The target is the UPF0223 protein SMU_1141c, or possibly one domain of it: MTKNYAYPLDLSWSTEEITSVLSFLNLVEKAYENRVEAALLLKSYQNYKTIVSSKLQEKQIDRNFERVSGYSTYRAVQAAKAKEKGFISLEN

The starting binder is a nanobody (VHH): QVQLVESGGGLVQPGGSLRLSCAASGFTFSEYIMNWVRQPPGKGLEWVSGISSSGTIKTYADSVEGRFTIIRDNDKKMVYLQMTSLKTEDTAVYYCAREPEDDDDYFSDDPEVEGQGTQVTVSS

The site is largely helical and rich in charge. It includes target Lys49, Lys55, Lys59, Arg63 and Arg67, the acidic Glu58 and Asp62, nonpolar surface from Tyr45, Leu56, Tyr74 and Val77, and the loop residues Ser53 and Ser54. Numbering is sequential along each chain and follows no antibody convention. All structures are models, and all effects on binding are predicted from them rather than measured. Each mutant is compared with the template, the best design so far. The first template is the starting nanobody, which cannot be placed on the target with confidence.

Binder Ser108 to Glu, in the third complementarity-determining region (CDR3), leaves predicted binding essentially unaffected. It adds a carboxylate to an already very acidic loop. Neither design has a reliable pose, so no contacts can be assigned, and the template stands.

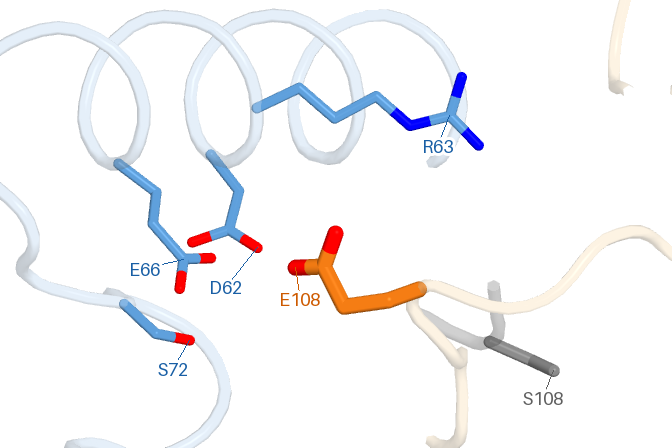
Ser108 to Glu near target Asp62, Arg63, Glu66 and Ser72 (blue), with the old side chain gray, the new one orange and the old binder laid onto the new pose. In every panel, a dashed line is a polar contact in that particular model; only those that persist from model to model count as bonds in the text.

For binder Asp102 to Asn with Asp109 to Glu, the predicted change in binding is negligible. One substitution removes a CDR3 charge and the other extends a charge by a methylene group. The placement remains uncertain, and neither is kept.

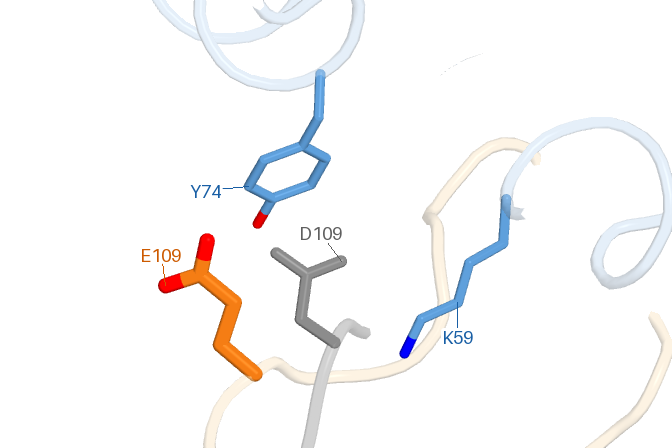
Asp109 to Glu, with target Lys59 and Tyr74.

In silico, the affinity of the Pro100 to Asp mutant is on par with the template. Removing proline should loosen the binder's CDR3 backbone, but no defined interface emerges, and the proline stays.

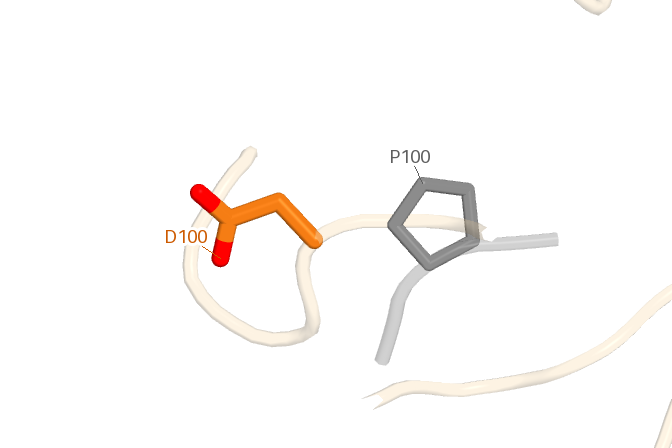
Pro100 to Asp, with no target residue close enough to draw.

Taken together, binder Gly50 to Arg, Glu99 to Thr, Phe107 to Met and Asp109 to Phe give poorer predicted binding. The set adds a large cation at the edge of CDR2, removes two CDR3 acids and relocates an aromatic ring. Without a dependable pose the cause cannot be traced, and all four are dropped.

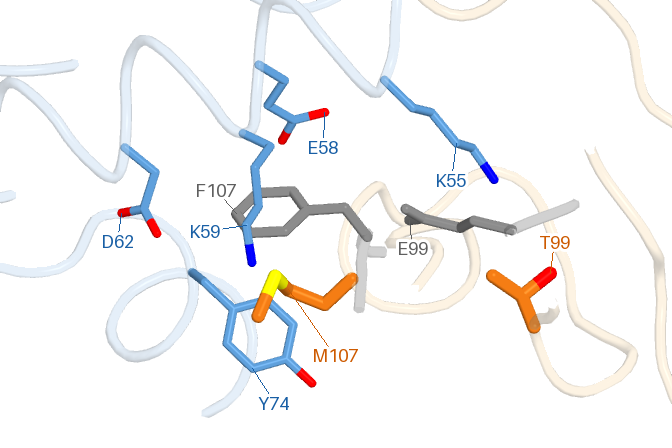
Phe107 to Met and Glu99 to Thr, with target Lys55, Glu58, Lys59, Asp62 and Tyr74.

For binder Asp102 to Leu with Tyr106 to Lys, the computed change in binding is a decrease. A less negative CDR3 might suit a lysine-rich site less well, but there are no trustworthy contacts to support that reading. The template is unchanged.

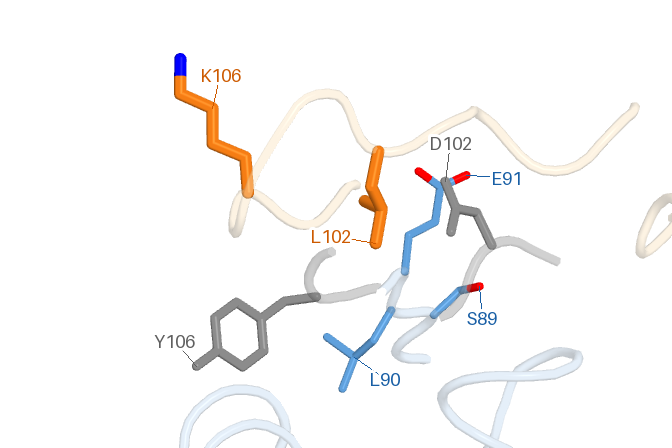
Tyr106 to Lys and Asp102 to Leu, with target Ser89, Leu90 and Glu91 and the old binder laid onto the new pose.

The modelled affinity of the Asn35 to Tyr mutant roughly matches that of the template. The larger aromatic side chain, just after the binder's CDR1, leaves the orientation unresolved and is not retained.

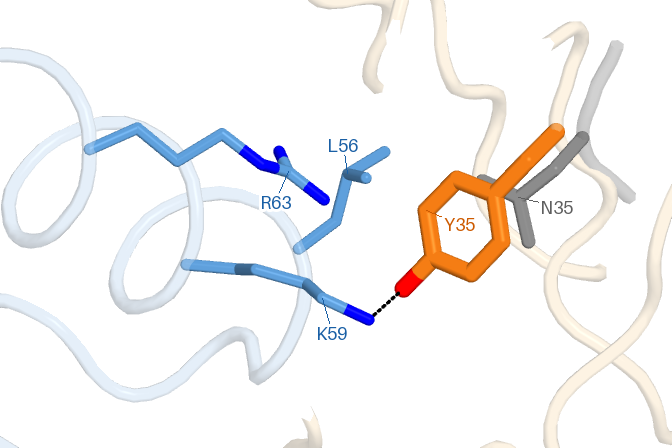
Asn35 to Tyr, with target Leu56, Lys59 and Arg63.

Binder Asp105 to Gly improves predicted binding. The nanobody now adopts a well-defined pose, in which the backbone of Gly105 hydrogen-bonds to target Lys49. Glycine permits backbone angles that other residues disfavor, so it may let CDR3 turn against the target; it may also relieve repulsion within a run of aspartates. This mutant becomes the template.

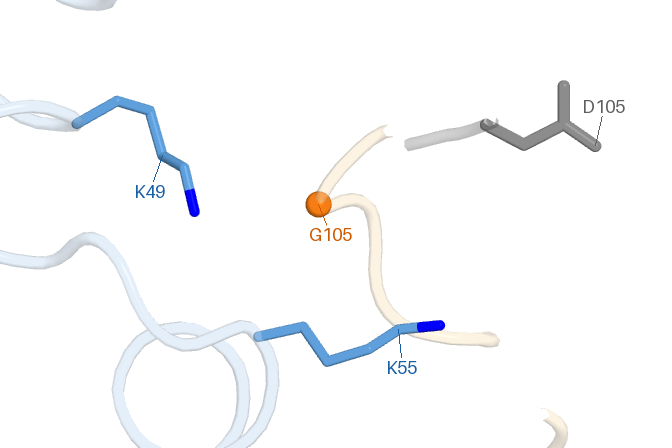
Asp105 to Gly, with target Lys49 and Lys55 and the old binder laid onto the new pose.

For binder Gly50 to Asn, the predicted change in binding is a large decrease. Gly50 only grazes target Leu56, and with asparagine the pose is no longer reliable. There may be too little room for a polar side chain beside this leucine, so a faint contact need not signal free space. Glycine stays.

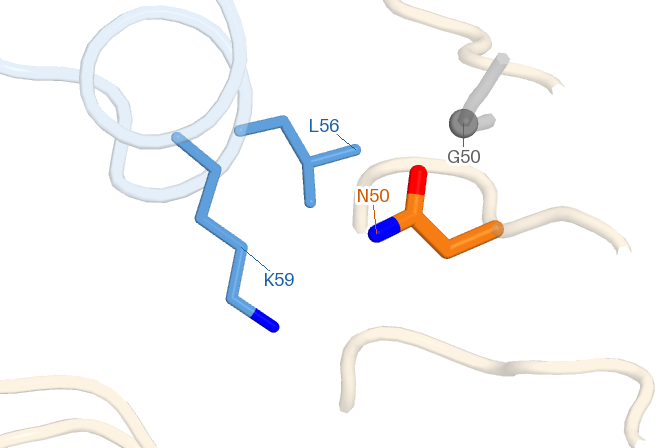
Gly50 to Asn, with target Leu56 and Lys59.

With binder Asp102 to Tyr and Asp109 to Ile, computed affinity falls far below that of the template. Asp102 forms a salt bridge with target Lys55. Asp109 makes a salt bridge and a backbone hydrogen bond with target Arg63 and rests against Tyr74, although it lies near the like charge of target Asp62. The mutant lacks both carboxylates and has no settled pose. Neither substitution can be blamed alone, and both are discarded.

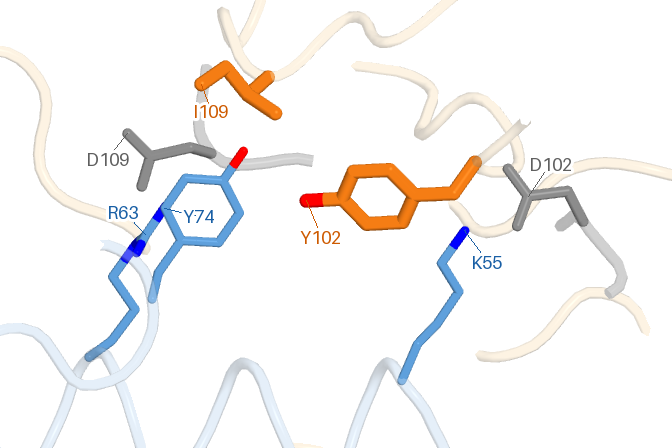
Asp109 to Ile and Asp102 to Tyr, laid onto the template's pose, with target Lys55, Arg63 and Tyr74.

The net result of binder Ile57 to Leu and Tyr106 to Met is improved predicted binding. In CDR2, Leu57 keeps the contact with target Leu56 and adds target Gln57. In CDR3, Tyr106 lies against target Tyr45 and Lys81, with a hydrogen bond to Lys81 and a backbone hydrogen bond to Lys55, whereas Met106 settles among target Tyr45, Tyr74 and Val77. A flexible thioether plausibly fits this nonpolar patch better, though the two substitutions are not tested separately. Binder Asp104 also gains a salt bridge to target Lys81, while binder Thr59 loses contact with target Gln57. Both substitutions enter the template.

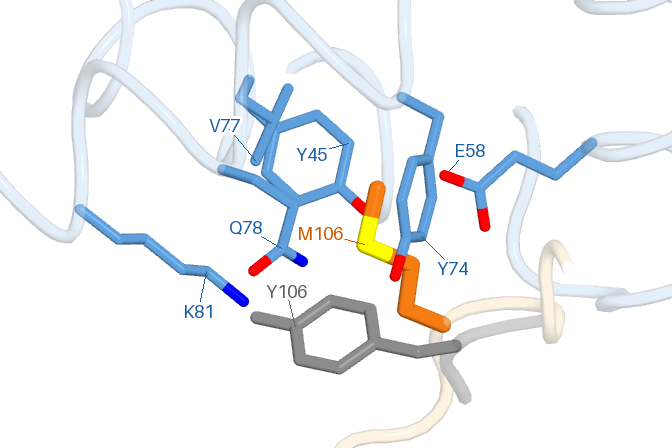
Tyr106 to Met, with target Tyr45, Glu58, Tyr74, Val77, Gln78 and Lys81.

For binder Asp102 to Gly with Phe107 to Tyr, the modelled change in binding is a steep decrease. In the template, Asp102 pairs with target Lys55, and Phe107 is surrounded by target Lys55, Glu58, Lys59, Asp62 and Tyr74. The mutant cannot be placed reliably and is set aside. An added hydroxyl may not fit that enclosure, or another glycine may leave the loop too mobile.

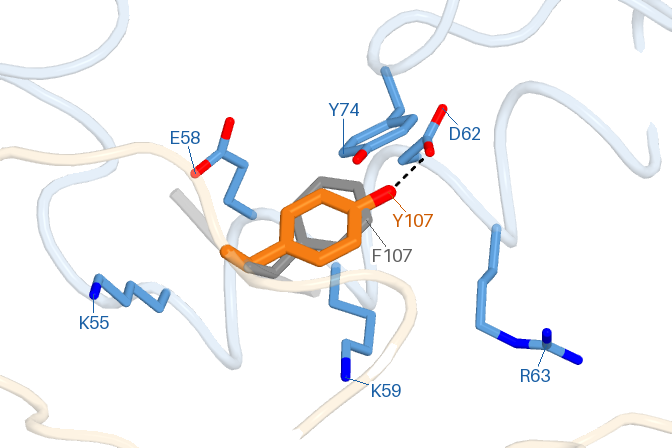
Phe107 to Tyr, with target Lys55, Glu58, Lys59, Asp62, Arg63 and Tyr74.

In silico, the affinity of the Gly105 to Asp mutant declines relative to the template. The defined pose, with its hydrogen bond from the binder backbone to target Lys49, is lost. This reversion supports the value of glycine in a second background, and Gly105 remains.

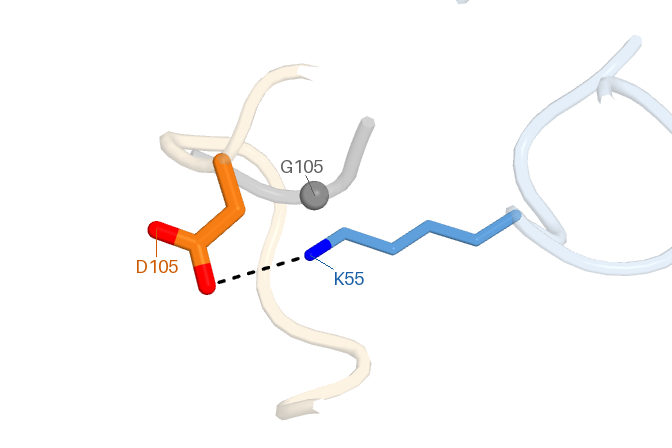
Gly105 to Asp, with target Lys55.

Binder Ile51 to Tyr, in CDR2, gives poorer predicted binding. Either residue only brushes target Leu56. Elsewhere, binder Glu99 gains contact with target Lys55, binder Trp47 and Tyr60 lose their interactions with target Gln60, and binder Asp62 loses a backbone hydrogen bond to target Asn64. The local contacts do not explain the decline, although the larger ring might disturb the nanobody's own packing. Isoleucine is retained.

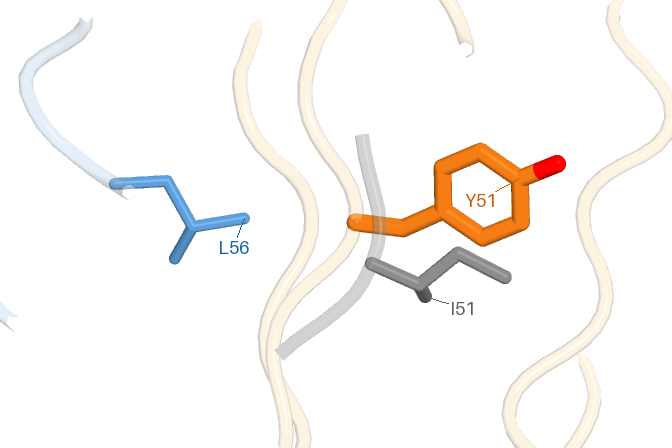
Ile51 to Tyr, with target Leu56.

For binder Asp102 to Phe, the predicted change in binding is an increase. The salt bridge to target Lys55 gives way to packing against target Ser53 and Ser54, suggesting that covering this loop is worth more than the ion pair. Binder Tyr60 gains a backbone hydrogen bond, and binder Asp62 a salt bridge, to target Arg63. The remote gain and losses seen with Ile51 to Tyr all recur, so they are unlikely to decide either outcome alone. Phe102 is carried forward.

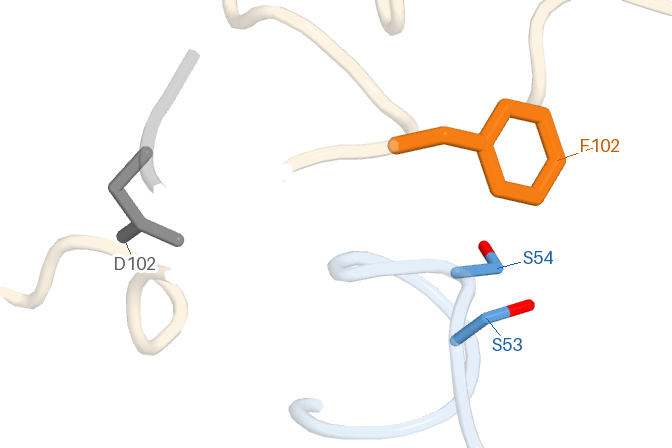
Asp102 to Phe, with target Ser53 and Ser54 and the old binder laid onto the new pose.

With binder Leu57 to Val, Glu99 to Tyr, Glu101 to Gln and Gly105 to Met, computed affinity drops sharply. In the template, Leu57 contacts target Leu56 and Gln57, Glu99 lies against target Lys55, Glu101 hydrogen-bonds to target Ser54 and the Lys55 backbone, and Gly105 bonds to target Lys49. The mutant has no dependable pose and is not kept. Loss of the glycine is a reasonable suspect, given the earlier reversion, but any of the four may contribute.

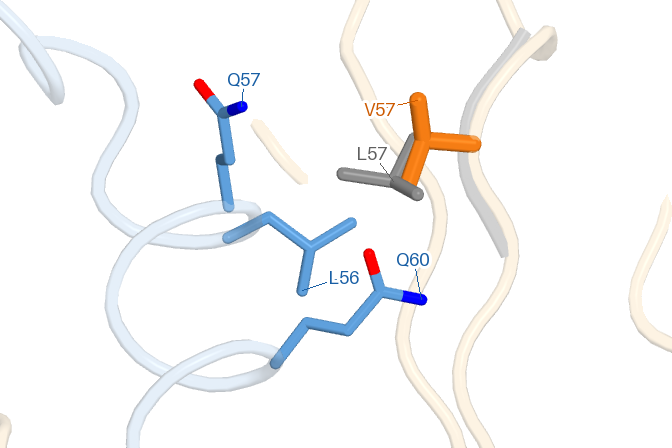
Leu57 to Val, laid onto the template's pose, with target Leu56, Gln57 and Gln60.

Binder Ser52 to Lys, in CDR2, weakens predicted binding. Lysine packs against target Leu56, which serine scarcely reaches, and binder Leu57 gains contact with target Gln60, so the contacts do not account for the result. The cost may lie in bringing a positive charge to a nonpolar spot on a basic surface. Serine stays.

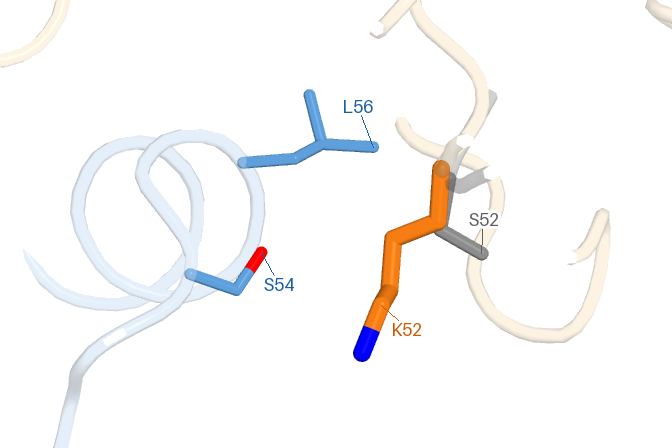
Ser52 to Lys, with target Ser54 and Leu56.

For binder Thr59 to Met, just beyond CDR2, the computed change in binding is an increase. Threonine touches target Leu56 and Gln60; methionine keeps both and extends to target Lys59 and Arg63, while binder Trp47 loses contact with that arginine. The longer nonpolar chain probably exploits the aliphatic stems of these basic residues. Met59 joins the template.

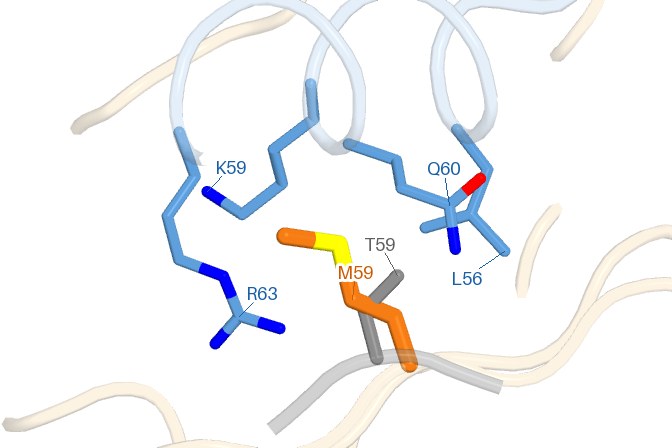
Thr59 to Met, with target Leu56, Lys59, Gln60 and Arg63.

With binder Ser54 to Asp, Asp109 to Phe, Asp110 to Leu and Glu112 to Pro, modelled affinity improves over the template. Asp109, which by now has no salt bridge, only leans on target Tyr74. Phe109 preserves that contact, and both it and binder Ser108 gain backbone hydrogen bonds to target Lys59. The other three positions make no persistent target contact before or after. Removing three acids and adding a proline may help CDR3 hold its shape, but the credit belongs to the set, and all four are kept.

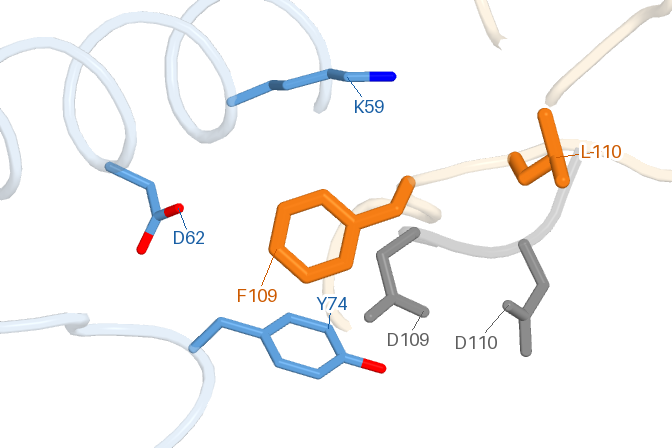
Asp109 to Phe and Asp110 to Leu, with target Lys59, Asp62 and Tyr74.

Binder Phe102 to Tyr leaves predicted binding about the same. Both rings cover target Ser53 and Ser54, so the hydroxyl appears to add little, and Phe102 stays. This tolerance hints that Ile109 was the greater liability when paired with Tyr102 earlier, although the template was then different.

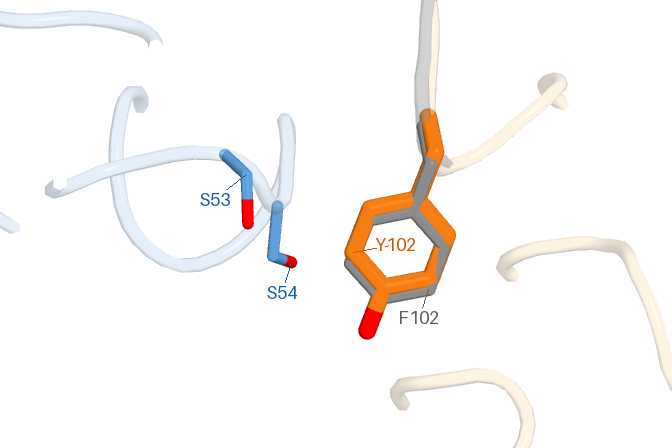
Phe102 to Tyr, with target Ser53 and Ser54.

The best design overall carries the new residues Asp54, Leu57, Met59, Phe102, Gly105, Met106, Phe109, Leu110 and Pro112. It has a confidently modelled interface and is predicted to bind far better than the starting nanobody. Its sequence is: QVQLVESGGGLVQPGGSLRLSCAASGFTFSEYIMNWVRQPPGKGLEWVSGISSDGTLKMYADSVEGRFTIIRDNDKKMVYLQMTSLKTEDTAVYYCAREPEFDDGMFSFLPPVEGQGTQVTVSS

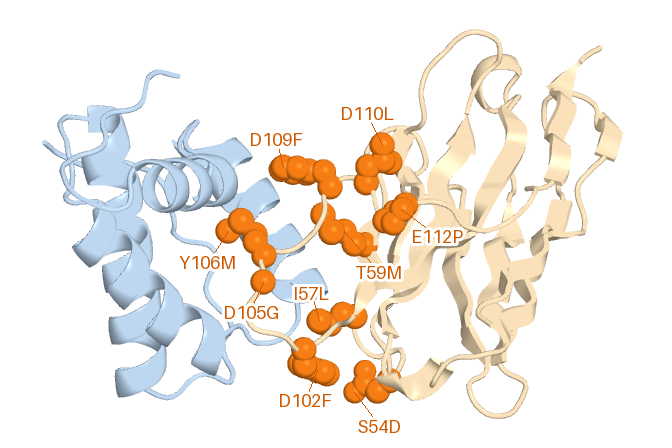
The final complex, with the target pale blue, the binder pale orange and the side chains that differ from the start as orange spheres.

The predictions favor a binder that meets this charged site with fitted nonpolar side chains and backbone hydrogen bonds. In CDR3, this means glycine at 105 beside target Lys49, an aromatic ring at 102 over target Ser53 and Ser54, and, on evidence from combined substitutions, methionine at 106 and phenylalanines at 107 and 109 around target Tyr74. Binder Ile33, Leu57 and Met59 gather around target Leu56, with the long methionine preferred to threonine. Polar contacts complete the modelled interface: binder Glu101 bonds to target Ser54, binder Asp103 and Asp62 pair with target Lys55 and Arg67 respectively, and backbone hydrogen bonds engage target Lys59, Gln60 and Arg63.

The predictions disfavor aspartate at binder position 105 and, near target Leu56, asparagine at 50, tyrosine at 51 and lysine at 52. Acidic residues are not automatically suited to this basic surface, since each one removed on the way to the final design leaves as part of a predicted gain. Other mutants that remove acids fare poorly, however, so the fit of the replacement appears to matter more than net charge.